# Side-chain replacements in a nanobody against the tryptophan synthase alpha chain

The target is the tryptophan synthase alpha chain (trpA) of Haloarcula marismortui.

Target sequence: MGLERAFADEPAFVPYLAAGDPNYEASLEYVEALARGGADVIELGLPFSEPIAEGKTIQNAIVRSLEAGMTPDRFFQFVEDLDVDVPLVCMTYYNLIYQYGEGDSESRSDSENASGETASQGPRPFVEKAAAVGIEGLVVPDLPGEEAGPLRTACDEFDLDLVFIVAPTTKGDRLERMLEQVSGYVYVQARLGVTGAREDVDDATEDSLARLSDWDVPKAVGFGIKTGAHAERIVSAGADGIIVGSALVDIVAEGHENGDSTDAVADRLEAKARELKEGALRGAAERPQPERT

Starting nanobody sequence: EVQLVESGGGLVQAGGSLRLSCAASGFTFSDNAVGWYRQAPGKQRVVVAVITSGGSTKYSNSVKGRFTISRDNAKNTVYLQMNSLKPEDTAVYYCARTYYGDYFTYFDHWGQGTQVTVSS

Here is the predicted structure of the unmutated complex.
């Protein structure tokens, strides 16, 4: 029973926050507030210190978390400290996953084993630890499907889902190969990065969903969703769920900048989560139904 | 079909310089971010530098101040000028088309790579 269960009976609301933003204790409260607000799956960002071309909101959140002391081991403790009953998904980049196991491998390489082989632990130590603390899936945006074999193998061994991203340009044999490896749900990128400033997600959403219509995997749409009305439009267009990140991270950032109490920020996150989930539910109610005629 | 073709790698002495090129085709180059990545022997691929469609740049700490990413949209080409090279820079260098998600950066296509070897 994988992450698919979160999409079975109603549209799923999948919020994202950077774990540990703005600090460990406040972040626990914020994730728990999203669960109270109606989250069906929560994506937790494990901050990565290397530069990625993310927007300012996400870059600043990552910096706040790292400066407050977040590390992979603290992230796993953070997951254990959470009191939520919804599935948790880790979003991070493949280099961090691989490096998690390399501490020991690097030592063995330096002391030099015969073959020069790293006792190369690859992604397995990260995946094993993630499973042990209750993570049910991974999102790894920099790992294309054709390179995912080692991670797929580790996820299969420890019963984690591996979520892939489908862009509007993901087509043909490449799309098919990716969909053969996906589990849990697929992240549908509704808009190409080419027009970044545009707010028109409906046409791109419809095109992407149409390409995926013959596949049974749940389709969760992410990009630019900020309101219940956005969620409503996307689900009414055929999405099985919505993924929301920057709108929630903005609430955390604003509260931090203004010196608001943790309780006040948590209340705002819960209220926004409820707005988004209710919007998704309205969108599902608007879908065309098979006619009795 | 999307294609990314890296060139410009080679053998160079420590302290030297190289300029890598990545020729892109099969997509609207000017609308995409492009990044340079590298894979050292026995290691995984890591980010080196990214340049957005608007020209903003980001660098890994290990190369900041020594490497410069740039783009020429008229030629559908991205460049990596590598100065003050160190043996630790020895790797296969890849370029990749980069997409923006709401809270992450997505990569869906990689080039074949070009070898850079820095001798001590």
């Amino acid at each position: 029973m994988g992450l698919e269960r979160a999409f079975a009976d109603e549209p799923a609301f999948v919020p994202y926050l950077a774990a540990g933003d703005p600090n460990y204790e406040a972040s626990l409260e914020y994730v728990e507030a999203l669960a109270r607000g109606g989250a069906d799956v929560i994506e937790l960002g494990l901050p990565f210190s290397e530069p990625i071309a993310e927007g300012k909101t996400i870059q600043n959140a990552i910096v706040r978390s790292l400066e407050a002391g977040m590390t992979p081991d603290r992230f796993f403790q953070f997951v254990e400290d959470l009191d939520v009953d919804v599935p948790l998904v880790c979003m991070t980049y493949y280099n961090l996953i691989y490096q998690y196991g390399e501490g020991d491998s690097e030592s063995r390489s330096d002391s030099e084993n015969a073959s020069g082989e790293t006792a190369s632990q690859g992604p397995r130590p990260f995946v094993e630890k993630a499973a042990a603390v209750g993570i049910e899936g991974l999102v790894v945006p920099d790992l294309p499907g054709e390179e995912a074999g080692p991670l797929r193998t580790a996820c299969d061994e420890f019963d984690l889902d591996l979520v892939f991203i489908v862009a509007p340009t993901t087509k043909g044999d490449r799309l098919e190969r990716m969909l053969e490896q996906v589990s849990g749900y697929v992240y549908v990128q509704a808009r190409l990065g080419v027009t970044g400033a545009r707010e028109d997600v409906d046409d791109a959403t419809e095109d992407s969903l149409a390409r995926l219509s013959d596949w049974d995997v749940p389709k969760a749409v992410g990009f630019g969703i900020k309101t219940g009305a956005h969620a409503e439009r996307i689900v009414s267009a055929g999405a099985d769920g919505i993924i929301v990140g920057s709108a929630l991270v903005d609430i955390v950032a604003e509260g931090h900048e203004n010196g608001d109490s943790t309780d006040a920020v948590a209340d705002r996150l819960e209220a926004k989560a409820r707005e988004l989930k209710e919007g998704a539910l309205r969108g599902a109610a608007e879908r065309p139904q098979p006619e009795r005629t | 079909e999307v294609q990314l073709v890296e060139s410009g790698g080679g053998l160079v002495q420590a302290g030297g310089s190289l300029r890598l090129s990545c020729a892109a085709s099969g997509f609207t180059f000017s609308d995409n971010a492009v990044g340079w990545y590298r894979q050292a022997p026995g290691k995984q691929r890591v980010v080196v530098a990214v340049i957005t469609s608007g020209g903003s740049t980001k660098y890994s700490n290990s190369v900041k101040g020594r490497f410069t990413i740039s783009r020429d949209n008229a030629k559908n080409t991205v460049y990596l000028q590598m100065n003050s090279l160190k043996p630790e820079d020895t790797a296969v260098y890849y370029c990749a088309r980069t997409y923006y998600g709401d809270y992450f950066t997505y990569f869906d296509h990689w080039g074949q790579g070009t070898q850079v070897t820095v001798s001590s």

All structures and binding outcomes below are computed predictions, and none has been measured experimentally.

## CDR3 and the neighboring CDR1

The Y103L variant, in CDR3, is predicted to lose affinity relative to the starting design, which remains the working design. Binder Y103 sits among target Y16, I58, M91, Y187, I243 and G245 and hydrogen-bonds to target E43. Leucine gives up that bond and the contacts with M91 and I243, and the binder shifts its pose. The shorter, branched side chain probably fills this pocket less well.

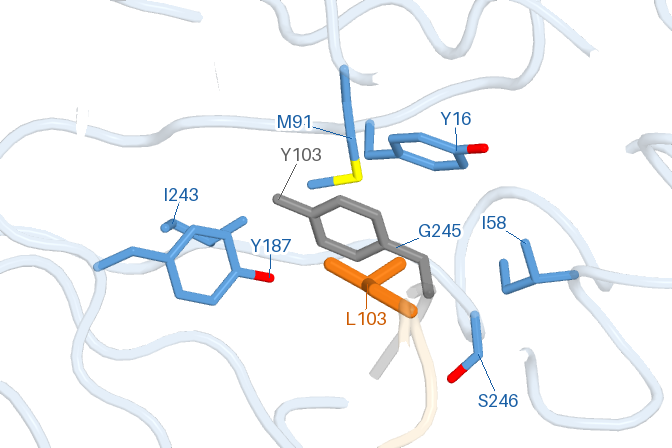
Y103L near target Y16, M91, Y187 and I243, with the old side chain gray, the new one orange and target residues blue. These views use one predicted model apiece and draw its polar contacts as dashes; only those that persist from model to model count as bonds in the text.

In the computational screen, D31I in CDR1 is predicted to leave binding about unchanged, and it is not kept. The aspartate has no stable partner, whereas isoleucine rests against target T169, L192 and R198. Losses elsewhere, including the hydrogen bond from binder R97 to target T169, may offset the added packing.

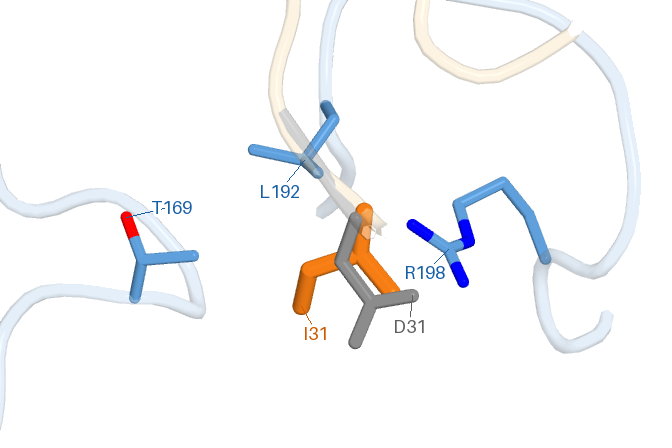
D31I beside target T169, L192 and R198, with the old binder superimposed on the new pose.

With Y106H in CDR3, binding is expected to increase, and this variant becomes the working design. Tyrosine lies against target P141, I165 and A167. Histidine keeps I165, reaches target Q189 and hydrogen-bonds to the P141 backbone, while neighboring binder T105 gains hydrogen bonds to target E54. Either the new bonds or the fit of a smaller ring could underlie the gain.

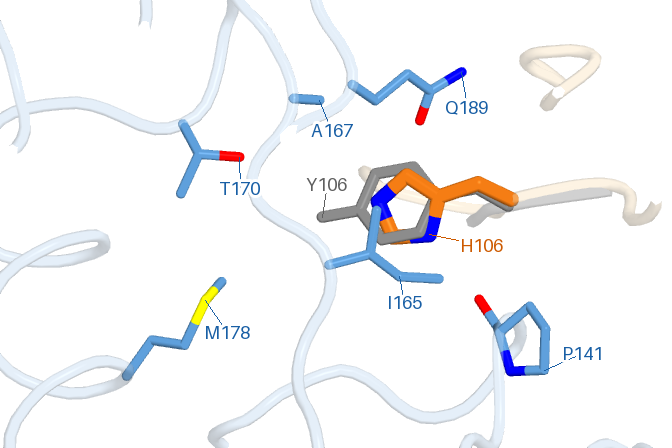
Y106H among target P141, I165, A167 and Q189.

The G101N variant, also in CDR3, is predicted to lose much affinity and is discarded. Glycine only grazes target Q189, and asparagine brushes several more loop residues, including target E54, G55 and G193, without settling against any. Hydrogen bonds from binder N61 to target E50 and from binder R97 to target T169 disappear. The loop may need the small size or backbone freedom of glycine here.

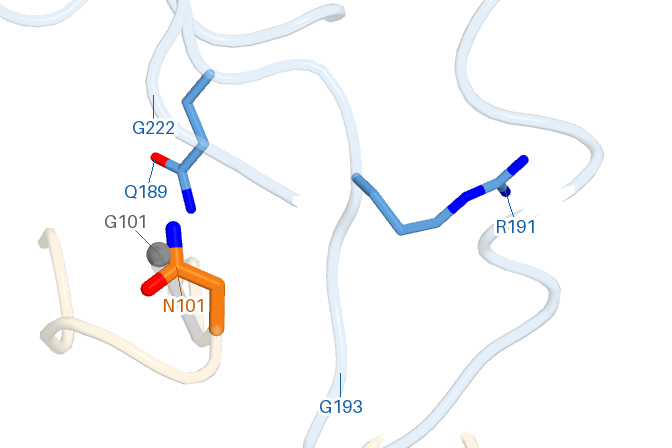
G101N near target Q189, R191, G193 and G222.

The CDR3 replacement Y103M is predicted to weaken binding, so the working design keeps its tyrosine. Flexible, nonpolar methionine preserves most of the pocket contacts but loses target I58 and the bond to target E43. Binder T105 also loses its hydrogen bonds to target E54 and Y93, so the cost may come partly from disturbing the surrounding loop.

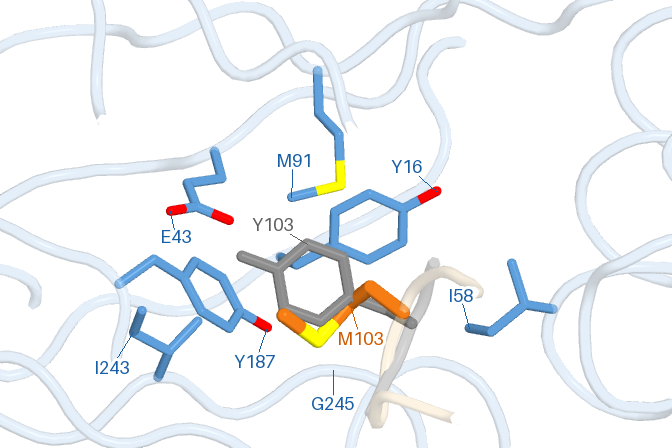
Y103M among target Y16, E43, I58, M91 and Y187.

With F27S and V34M in CDR1 and H106L in CDR3, binding is expected to decrease, and the set is not adopted. Neither CDR1 position engages the target before or after. Leucine meets target I165 and A167 but cannot make histidine's bond to the target P141 backbone, and binder V47 and V50 trade target I52 and A53 for P51. This variant alone cannot show which replacement is responsible.

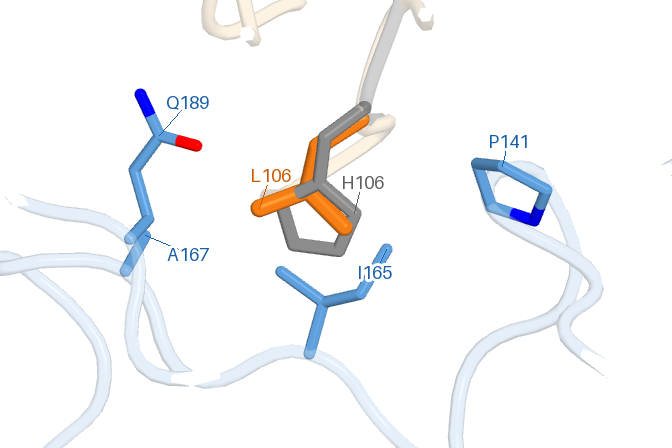
H106L near target P141, I165, A167 and Q189.

The variant carrying H106L alone is predicted to gain affinity and becomes the working design. Leucine fits against target P141 and I165, giving up the backbone hydrogen bond and the contact with target Q189. The progression from tyrosine through histidine to leucine suggests that this nonpolar patch suits a compact side chain and needs no hydrogen bond. It also points to F27S, V34M or both as the cause of the preceding loss, in that combination.

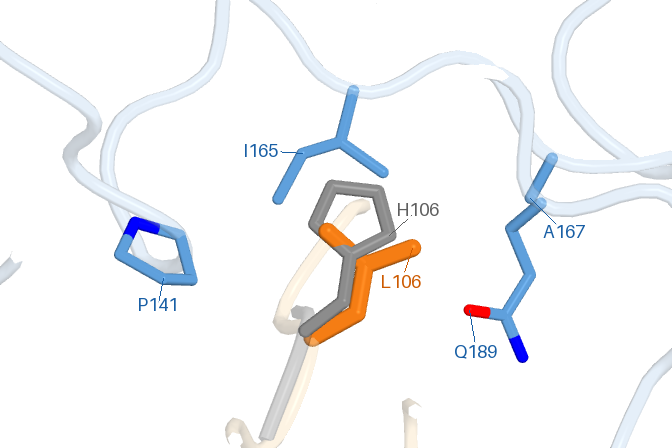
H106L with target P141, I165, A167 and Q189.

## CDR1 and the end of CDR3

The screen predicts that N32D in CDR1 greatly weakens binding, and it is dropped. Asparagine makes no lasting contact, and aspartate only skims target T169 and L192. Framework contacts are lost too, including binder Q44 with target Y94 and binder V47 with target I52. An unpaired negative charge near the nonpolar L192 may be unfavorable enough to unsettle the wider interface.

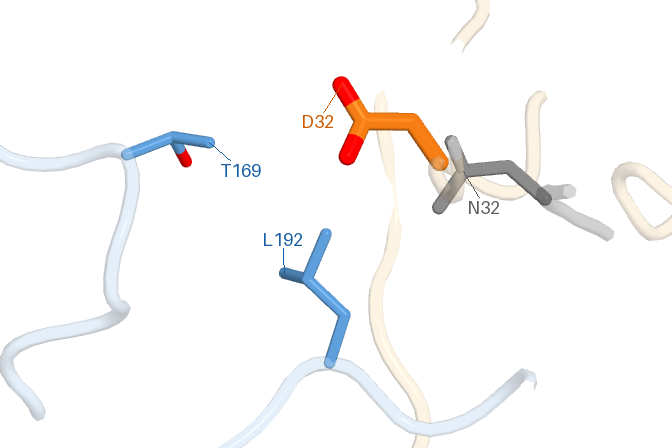
N32D beside target T169 and L192.

With D108L in CDR3, binding is expected to stay level with the working design, which is retained. Leucine exchanges aspartate's hydrogen bond to target T169 for packing against target L192 and a bond from its own backbone to target R174. Nearby, binder F107 and W110 lose hydrogen bonds to the backbone of target P141 and D142, respectively. Gains and losses appear to cancel.

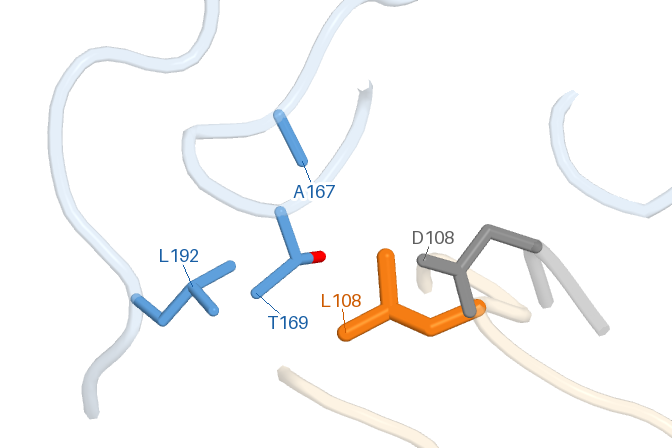
D108L near target A167, T169 and L192.

The variant combining N32A and V34M in CDR1 with F107Y in CDR3 is predicted to keep about the same affinity and is not carried forward. Both CDR1 positions remain without stable target contacts. Tyrosine lies against target Y93 and D142 as phenylalanine does, although the backbone bond to target P141 is lost. Either aromatic ring seems able to cover this surface.

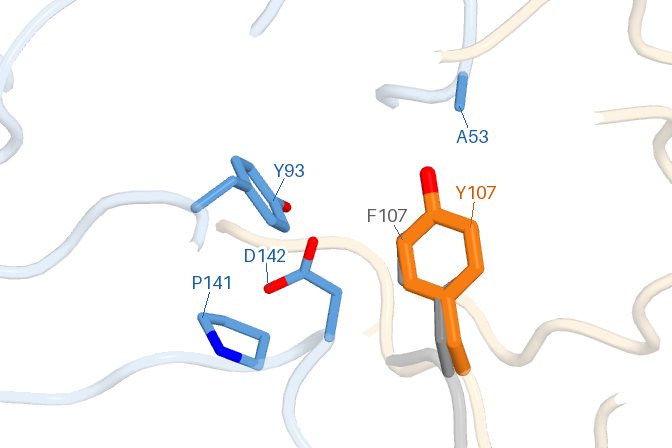
F107Y among target A53, Y93, P141 and D142.

## CDR1 and CDR2

Together, A33H in CDR1 and S56D in CDR2 are predicted to strengthen binding, and both enter the working design. Neither position holds a contact with the target before or after, and binder V46 loses its contact with target N95. The contacts do not explain the gain, and neither replacement can be credited individually.

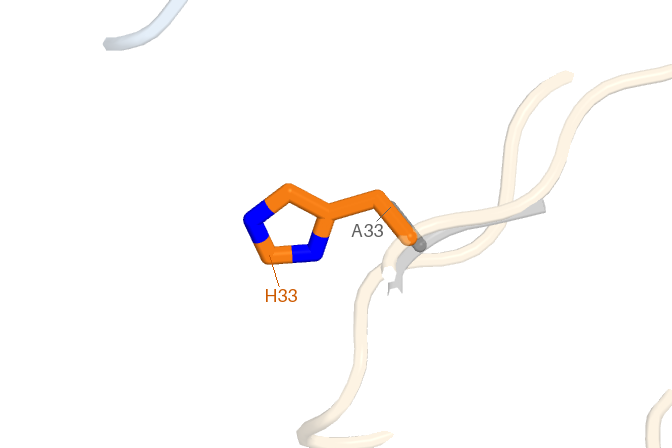
A33H, with no target residue near enough to be drawn.

When H33A and D56S reverse that pair and V34M is added, binding is expected to decrease, so the working design stands. None of these positions engages the target directly, but binder Y100 loses its hold on target E54 and G55. The result is consistent with an indirect benefit from binder H33, D56 or both, although V34M may contribute to the loss.

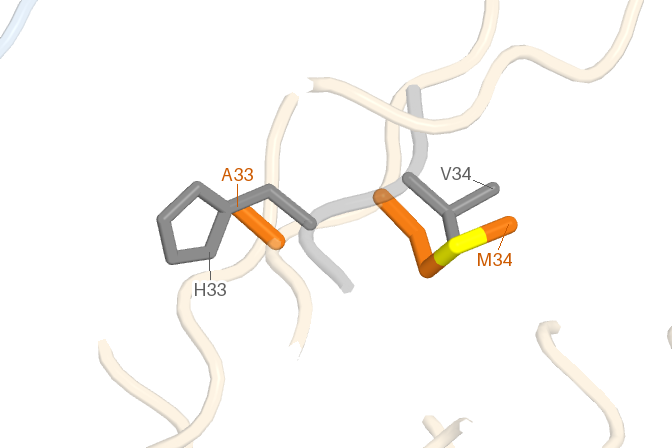
H33A and V34M, with no target residue within drawing range.

## CDR1 and the CDR3 contact surface

The variant with F27S, N32A and V34M in CDR1 and F107Y and H109Y in CDR3 is predicted to gain slightly in affinity and becomes the working design. The CDR1 positions still lack stable contacts, and binder Y107 again keeps the ring contacts while losing the backbone bond to target P141. Where binder H109 only grazes target R174, tyrosine lies against it and hydrogen-bonds to both R174 and the target T169 backbone. A ring bearing a hydroxyl is a plausible partner for arginine, but no variant isolates its contribution.

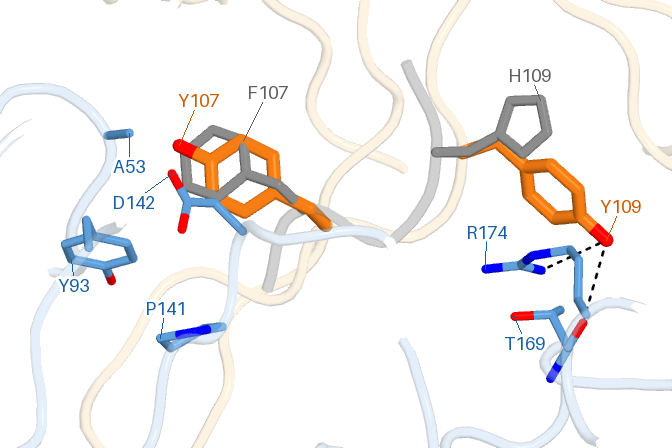
F107Y and H109Y with target Y93, P141, D142, T169 and R174.

In this background, Y103M is predicted to leave binding about unchanged, and it is not adopted. Methionine again loses target E43 and I58, but this time binder T105 keeps its hydrogen bonds, and binder D102 and Y109 gain packing against target G245 and T169, respectively. The bond to E43 therefore seems dispensable when the rest of the loop is well supported.

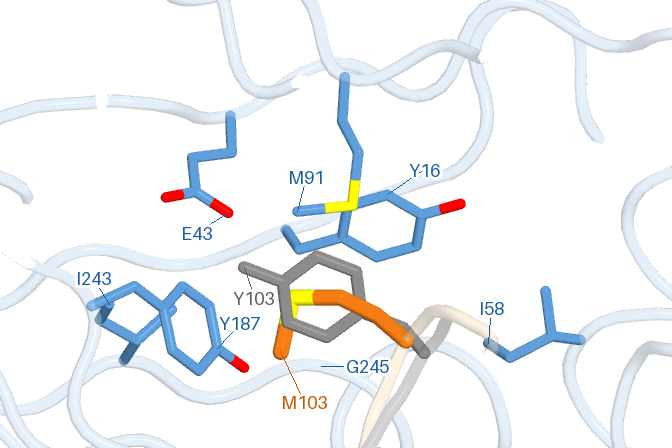
Y103M with target Y16, E43, I58, M91, Y187 and I243.

## The whole interface

The best design carries F27S, N32A, A33H, V34M, S56D, Y106L, F107Y and H109Y. It is predicted to bind far better than the starting nanobody, and its interface is modelled with confidence.

Final sequence: EVQLVESGGGLVQAGGSLRLSCAASGSTFSDAHMGWYRQAPGKQRVVVAVITSGGDTKYSNSVKGRFTISRDNAKNTVYLQMNSLKPEDTAVYYCARTYYGDYFTLYDYWGQGTQVTVSS

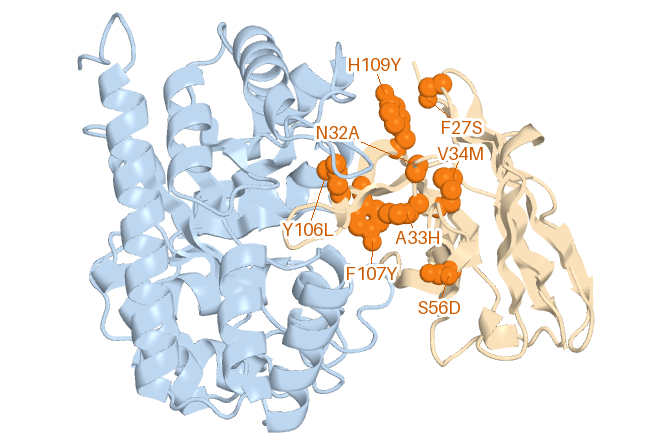
The final complex, with the target pale blue, the binder pale orange and side chains that differ from the start as orange spheres.

The predictions favor an interface carried by CDR3. Binder position 103 suits a long, largely nonpolar side chain that reaches target M91 and I243: tyrosine is the most dependable, and methionine matches it in only one of two backgrounds. Position 106 favors leucine over the rings tried, against target I165. Position 107 appears to accept phenylalanine or tyrosine, and tyrosine at 109 probably helps beside target R174. The binder pair H33 and D56 is favored despite lacking direct contacts.

Other binder residues supply contacts but are untested by replacement. D102 hydrogen-bonds to target G245 and S246, F104 covers a hydrophobic patch including target M91 and I165, and T105 bonds to target A53, E54 and Y93. In the framework, R45 forms a salt bridge with target E147.

The predictions argue against leucine at binder position 103 and, most strongly, against asparagine in place of G101 and aspartate at 32. Extra hydrophobic contact at 31 or 108 brings no computed advantage. F27S and V34M appear in both improved and worsened combinations, so they need checking in each new background.